Editing a nanobody against an actinomycete monooxygenase

The target is a monooxygenase from Actinomycetes.

Target sequence: MLGLTVRWSLADAADGVEDRLATYVAETSHARFTGMAGLRFKIWRMVRGEWFEGCYVFATDEARAEFERTFTEGADTSPGSQIIGSSPILIEACDIVAVAEGWDGFAATPRC

Starting nanobody, numbered sequentially along its chain: EVQLVESGGGLVQAGGSLRLSCVASGITSSNYDMAWYRQPPGNERDWVATILLGETFYADSVKGRFTVSRDNAKNTLYLQMNSLEPEDTATYYCWDWFYFIWGQGTLVTVSS

Structure prediction before any mutation:
């Protein structure tokens, strides 16, 4: 399984949490995962007021398993959990059936 | 190599104050997230406080008594501990969420 999904609920989070998460991603988390060995890419996704999610695609199952173990150990006090005020509601390994890249490709897009 | 070194621990009477320091060396960014944890004798390591992009978060047991802060020019994380109680006796560790490393710890003993 090369994929990992981590989701938090935003339903009970304080006002302004979405902008705080975007700032955290732009200023810290993006740099943490940029160039990370064993990671093919990561997408941060959100529906305002509802959920925030990290979606990972790893190069190998071993890289996914190692990251998942380390993240799960500290999940309750991870930066995402501290900003949101609650632990993830989902930490799930999954298969990556396919990835398609359109003509425009990927670009680094900090949330700002 | 990245290293964290805690200092400022010692023996203090209940109701007293201490200030802990954690000096980070070998880092290339001032945008990293750091936390304080503590390990009471014979117990598991507990989260104490986090500083994340200038915002602070505290465990309920220390709110109002402890203050975490950071001097970016010195790459130093501080924990100001006031109104200390015997239950605060522990080895205090700093943790770095960017490099995933611990310091060596500094012992705080609070006598009644």
């Amino acid at each position: 399984m090369l994929g990992l999904t981590v989701r938090w609920s935003l339903a009970d989070a304080a006002d302004g949490v979405e902008d705080r998460l975007a700032t955290y991603v732009a200023e810290t988390s993006h740099a943490r995962f940029t160039g990370m060995a064993g990671l093919r890419f990561k997408i941060w996704r959100m529906v305002r007021g509802e959920w925030f999610e990290g979606c990972y695609v790893f190069a190998t199952d071993e890289a996914r398993a190692e990251f998942e173990r380390t993240f799960t150990e500290g999940a309750d006090t991870s930066p995402g959990s501290q900003i949101i005020g609650s632990s993830p509601i989902l930490i799930e390994a999954c298969d990556i059936v396919a990835v398609a890249e359109g003509w425009d490709g990927f670009a680094a897009t900090p949330r700002c | 190599e990245v290293q964290l070194v805690e200092s400022g621990g010692g023996l203090v009477q209940a109701g007293g104050s201490l200030r802990l320091s954690c000096v980070a060396s070998g880092i290339t960014s001032s945008n990293y997230d750091m936390a304080w944890y503590r390990q009471p004798p014979g117990n598991e390591r507990d989260w104490v406080a986090t500083i994340l992009l200038g915002e602070t978060f505290y465990a309920d047991s220390v709110k109002g008594r402890f203050t975490v802060s950071r001097d970016n020019a010195k790459n130093t994380l501080y924990l100001q501990m006031n109104s200390l109680e015997p239950e605060d006796t522990a080895t205090y560790y700093c943790w770095d969420w960017f490099y995933f490393i611990w310091g060596q710890g500094t012992l705080v003993t609070v006598s009644s």

Every structure and binding effect described here is predicted by computation rather than measured.

1. How would you rate Asn31→Arg with Phe100→His for affinity: positive, negative or null? Null, the prediction says. In the binder's CDR1, Asn31 only grazes target Thr28, whereas Arg31 forms a salt bridge with target Glu27. In CDR3, position 100 trades packing against target Thr70 for a hydrogen bond to target Arg32. Other contacts come and go, so gains and losses may cancel. The starting nanobody remains the current lead.

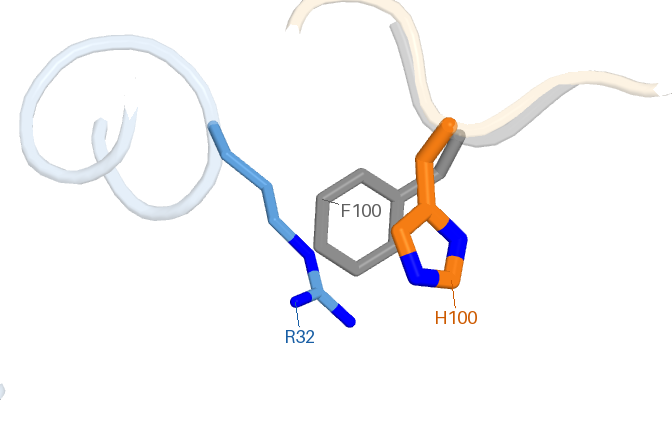
Phe100→His near target Arg32, with the old binder laid onto the new pose, the old side chain gray, the new one orange and the target blue. Each close-up shows one of several predicted models, with close polar atoms joined by dashes; only those that persist from model to model count as bonds in the text.

2. Does Asn31→Arg with Phe98→Thr undermine what the current lead does well? No, it is predicted to keep pace. Binder Arg31 again pairs with target Glu27. In CDR3, the smaller Thr98 still rests against target Arg32 but loses target Ala31, and the backbone hydrogen bond to Arg32 passes to binder Trp97. Neither edit is kept.

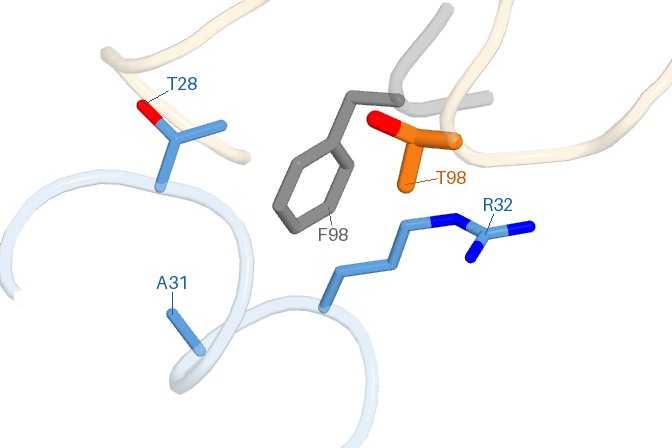
Phe98→Thr beside target Thr28, Ala31 and Arg32.

3. How does Leu52→Ala with Leu53→Gly change binding? It boosts predicted binding. Both CDR2 leucines lie against target Tyr24, and Leu52 also reaches target Pro79 and Ile83. Ala52 retains only Pro79, and Gly53 hardly meets the target, but binder Asp33 now settles against Tyr24. Less bulk may let the neighboring loop sit closer, though neither edit can be credited alone. This design becomes the current lead.

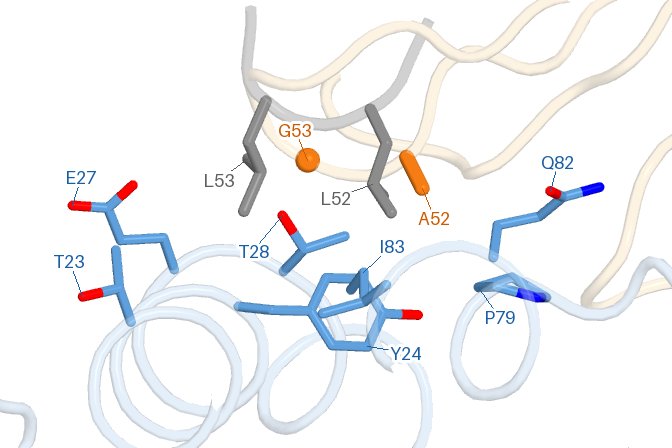
Leu52→Ala and Leu53→Gly near target Tyr24, Thr28, Pro79 and Ile83.

4. Is Ala52→Asn with Phe98→Trp bad news for binding? Yes, predicted binding suffers greatly. In the current lead, Ala52 touches target Pro79 and Phe98 lies against target Arg32. Both replacements are larger and may crowd these sites, but the design has no reliable bound structure in which to check that.

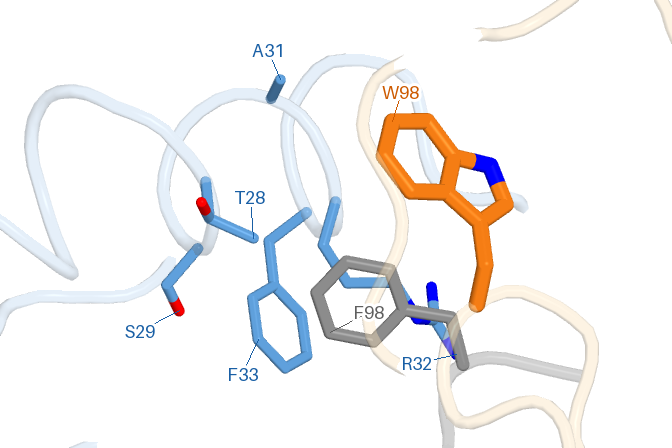
Phe98→Trp near target Thr28, Ala31, Arg32 and Phe33.

5. Is the design with Thr50→Asn and Phe100→Met predicted to bind more strongly? No, it appears to bind more weakly. In CDR2, Asn50 keeps threonine's contact with target Gln82 and adds a hydrogen bond to the backbone of target Thr77. Met100 keeps target Phe67 and Thr70 and adds Phe71. Binder Trp97 loses its contact with Thr77, but these changes do not clearly explain the decline.

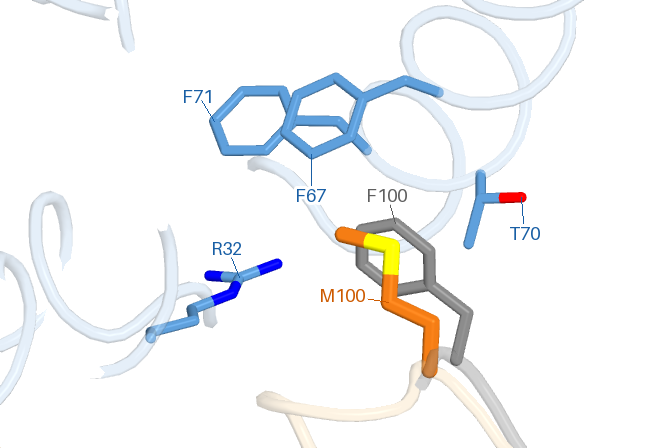
Phe100→Met among target Arg32, Phe67, Thr70 and Phe71.

6. Would you call Phe57→Tyr with Phe100→Tyr positive, negative or null for affinity? Strongly negative, as modelled. The binder's Phe57, in CDR2, sits against target Gln82 and Ile83, and its Phe100 against target Phe67 and Thr70. Each edit adds just a hydroxyl, yet the binder can no longer be placed with confidence. Burying a hydroxyl without a partner is costly and might be the trouble at either site.

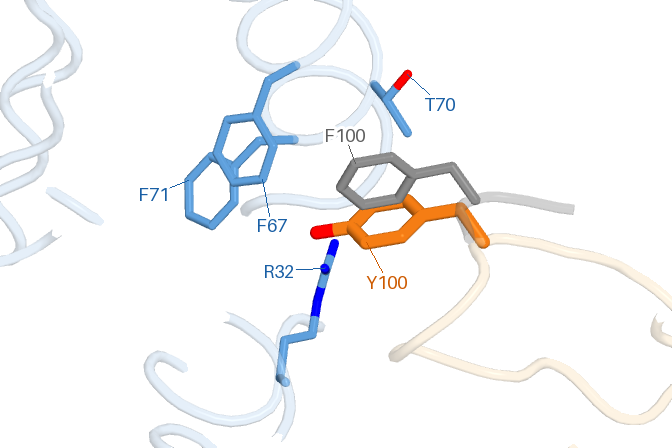
Phe100→Tyr among target Arg32, Phe67, Thr70 and Phe71.

7. Does Asp33→Asn with Ala52→Gly undermine the current lead? Yes, it is predicted to undermine it badly. The binder's Asp33, in CDR1, hydrogen-bonds to target Tyr24, and both edited residues start out touching target Pro79. The new contacts are uncertain. Losing the charge, loosening CDR2 with a second consecutive glycine, or both could be responsible.

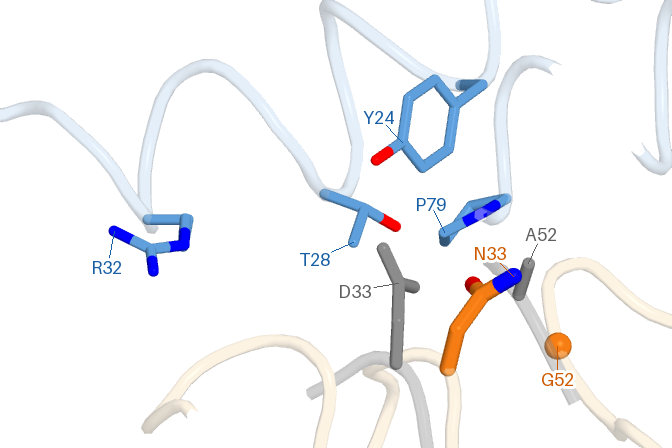
Asp33→Asn and Ala52→Gly near target Tyr24, Thr28, Arg32 and Pro79.

8. What does Tyr32→Gln with Asp33→Val do to binding? It leaves predicted binding about as it is. Binder position 32 has no lasting contact with the target before or after. Val33 gives up the hydrogen bond to target Tyr24 but still packs against Tyr24 and Pro79, suggesting that a compact nonpolar side chain can stand in for aspartate. The current lead is unchanged.

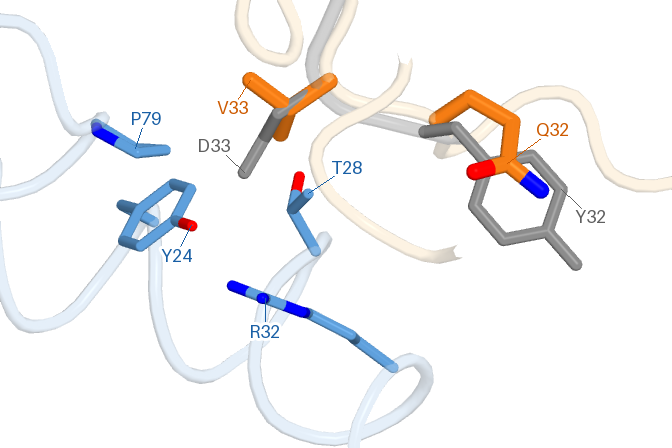
Asp33→Val and Tyr32→Gln with target Tyr24, Thr28, Arg32 and Pro79.

9. Does Asp33→Glu with Phe100→His spell bad news for binding? Yes, computed binding falls sharply, and no trustworthy complex emerges. Glutamate keeps the charge of binder Asp33 but may be too long for its place by target Tyr24 and Pro79. Histidine puts a more polar ring where binder Phe100 meets target Phe67 and Thr70. Its tolerance in design 1 casts suspicion on glutamate, although the background there differs.

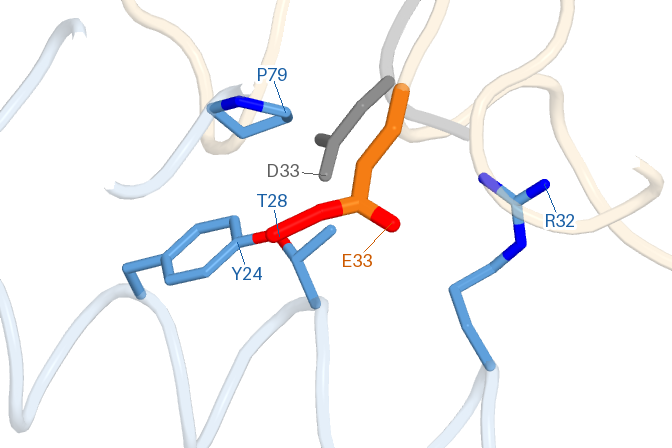
Asp33→Glu near target Tyr24, Thr28, Arg32 and Pro79.

10. Is the design with Asp33→Thr and Phe100→Arg expected to bind more strongly? No, it appears to bind far more weakly, and its position on the target is unresolved. Threonine may not reproduce aspartate's hydrogen bond to target Tyr24, though it resembles the tolerated valine in shape. Arginine brings a long, positive side chain to the site by target Phe67 and Thr70, where nearby target Arg32 could repel it.

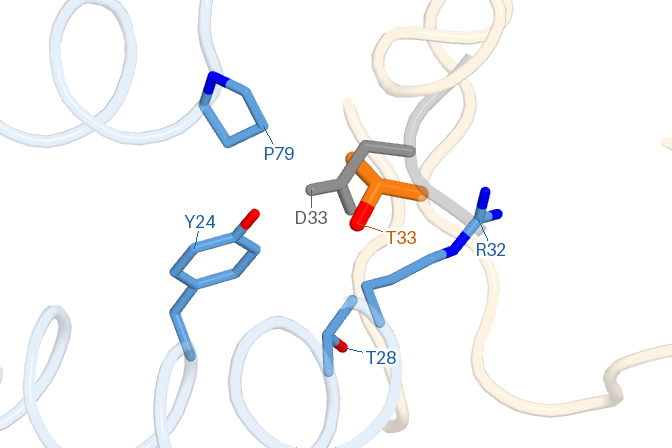
Asp33→Thr near target Tyr24, Thr28, Arg32 and Pro79.

11. Is Thr50→Arg with Trp95→Asp positive, negative or null for affinity? Very negative, according to the prediction. In the current lead, Thr50 touches target Gln82, and Trp95 in CDR3 leans on target Thr70. Both edits put a charge where a neutral side chain packs, and one removes a large ring. Either could disturb the fit, but there is no dependable complex to inspect.

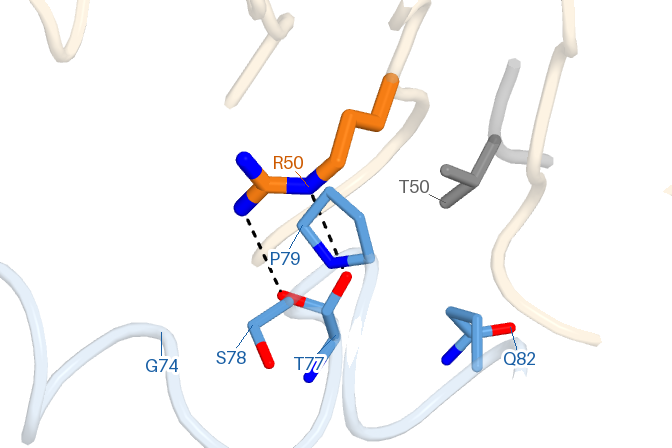
Thr50→Arg near target Thr77, Ser78, Pro79 and Gln82.

12. Does Phe57→His with Trp97→Asn undercut the current lead's strengths? Yes, severely in the prediction, which finds no convincing way to seat the binder. Its Trp97 ordinarily spreads across target Gly74, Thr77, Ser78 and Pro79, a stretch that asparagine is probably too small to cover. Histidine also offers a less hydrophobic partner to target Ile83, so either edit may contribute.

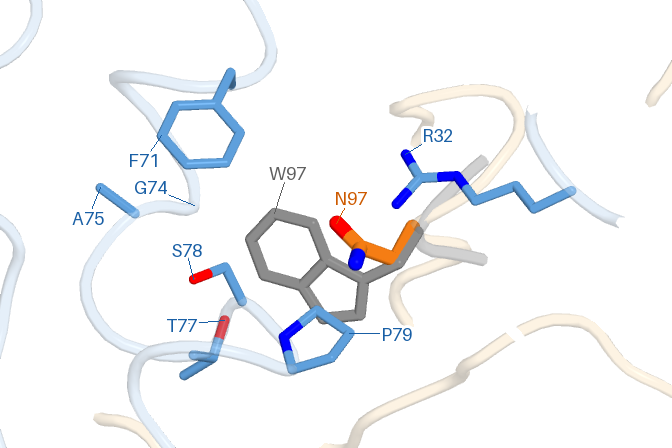
Trp97→Asn near target Phe71, Gly74, Thr77, Ser78 and Pro79.

13. Briefly, how does Asn31→Arg with Thr50→Leu change binding? It boosts predicted binding greatly. Binder Leu50 keeps threonine's contact with target Gln82 and also reaches target Pro79, whose nonpolar ring suits leucine. Binder Arg31, like the asparagine before it, only brushes the target here. Since designs 1 and 2 carry Arg31 without a gain, leucine seems the likelier cause, though it is never tested alone. Both edits pass into the current lead.

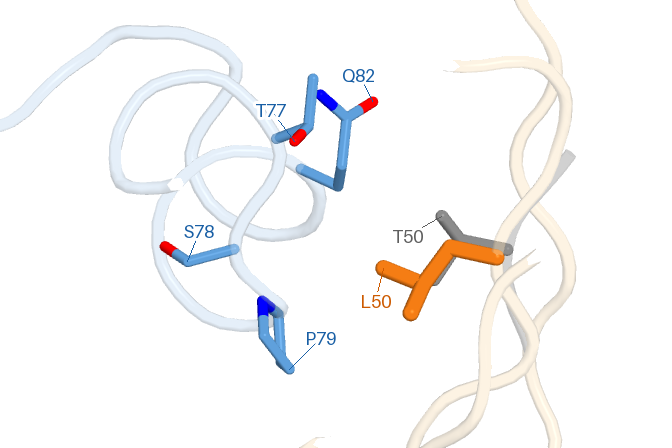
Thr50→Leu beside target Thr77, Ser78, Pro79 and Gln82.

14. Is Asp33→Tyr with Phe57→Met bad news for binding? Yes, modelled binding suffers heavily. Tyrosine may be too bulky for aspartate's place against target Tyr24 and Pro79, while methionine swaps the flat ring on target Gln82 and Ile83 for a flexible chain. Both explanations are tentative because the new arrangement is uncertain.

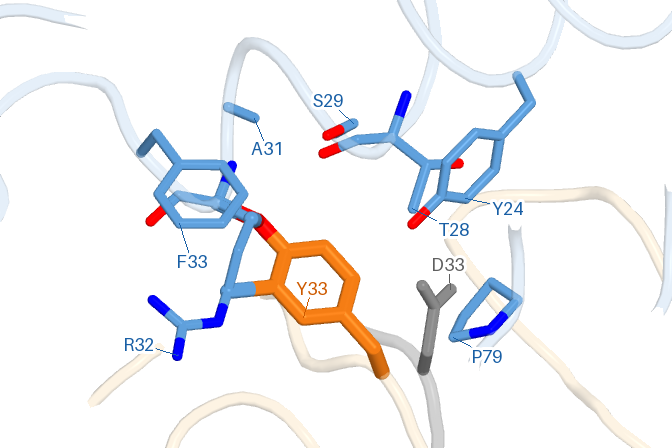
Asp33→Tyr near target Tyr24, Thr28, Arg32 and Pro79.

15. Is the design with Glu55→Gln and Phe98→Tyr predicted to bind more tightly? No, it appears to bind more weakly. The binder's Glu55, in CDR2, forms a salt bridge with target Arg20, which neutral Gln55 scarcely reaches. Binder Tyr98 lies against target Arg32 just as phenylalanine does, so the lost charge pair is the more plausible cause.

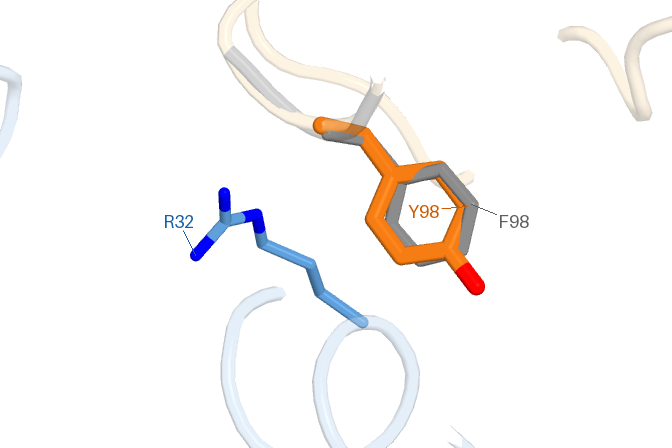
Phe98→Tyr beside target Arg32.

16. How does Trp97→Asp with Phe100→Ser rate for affinity: positive, negative or null? Deeply negative, by the computation. These CDR3 rings cover target Gly74, Ser78 and Pro79 on one side and target Phe67 and Thr70 on the other. With small polar replacements, no credible binding arrangement is found, perhaps because too much packing surface is gone.

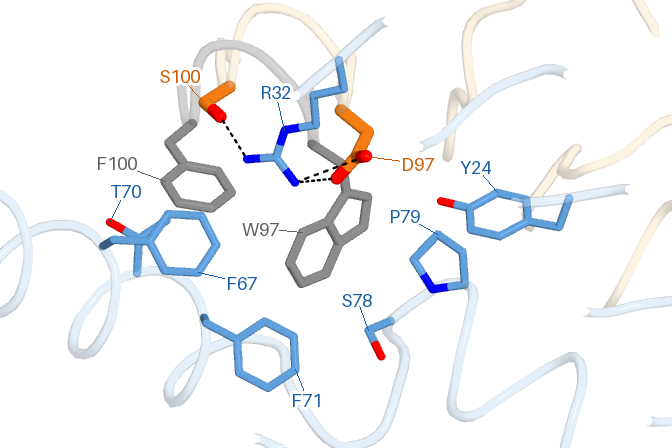
Trp97→Asp and Phe100→Ser near target Phe67, Thr70, Ser78 and Pro79.

17. Does Phe98→Thr with Phe100→His undermine what the current lead does well? No, it is predicted to build on it. Where binder Phe98 simply rests on target Arg32, Thr98 also hydrogen-bonds to it and reaches target Phe33 and Met36. Binder His100 keeps target Phe67 and Thr70, adds Phe71 and hydrogen-bonds to Thr70. Binder Arg31 also settles against target Thr28, Ala31 and Arg32. Each edit appears earlier without a gain, so the benefit may depend on their pairing or on the edits already kept. Both are carried forward.

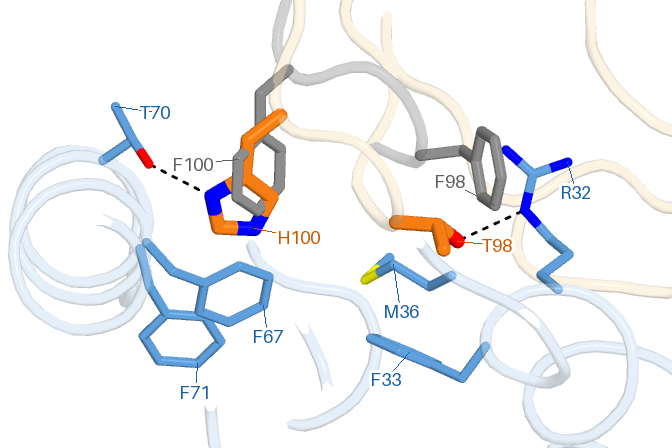
Phe98→Thr and Phe100→His with target Arg32, Phe33, Met36, Phe67, Thr70 and Phe71.

Design 17 is the best overall and is predicted to bind far better than the start, with a confidently modelled interface. It carries Asn31→Arg, Thr50→Leu, Leu52→Ala, Leu53→Gly, Phe98→Thr and Phe100→His.

Final sequence: EVQLVESGGGLVQAGGSLRLSCVASGITSSRYDMAWYRQPPGNERDWVALIAGGETFYADSVKGRFTVSRDNAKNTLYLQMNSLEPEDTATYYCWDWTYHIWGQGTLVTVSS

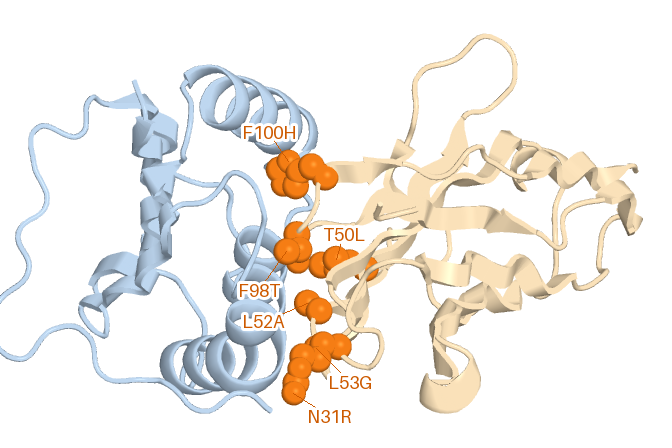
The final complex, with the target pale blue, the binder pale orange and side chains that differ from the start as orange spheres.

What does this target want from a binder? Along the target stretch from Gly74 to Ile83, the predictions favor aromatic and nonpolar packing from binder Trp47, Leu50, Phe57 and Trp97, with binder Tyr37 hydrogen-bonding to Thr77. Near target Tyr24, they favor small residues at binder positions 52 and 53 and a compact aspartate or valine at 33. An acidic side chain at binder position 55 appears to suit target Arg20.

Around target Arg32 and Thr70, the predictions favor packing combined with polar contacts. Binder Thr98 and His100 supply both as a pair, while binder Arg31 lies along the helix bearing Arg32, Asp96 pairs with that arginine's charge and Trp95 rests on Thr70.

The things to avoid are less certain, because every edit comes with a partner. The predictions disfavor designs that lengthen binder residue 33, neutralize 55, replace Phe57, exchange Trp95 or Trp97 for a small polar residue, enlarge the ring at 98 or 100, or put arginine at 50 or 100.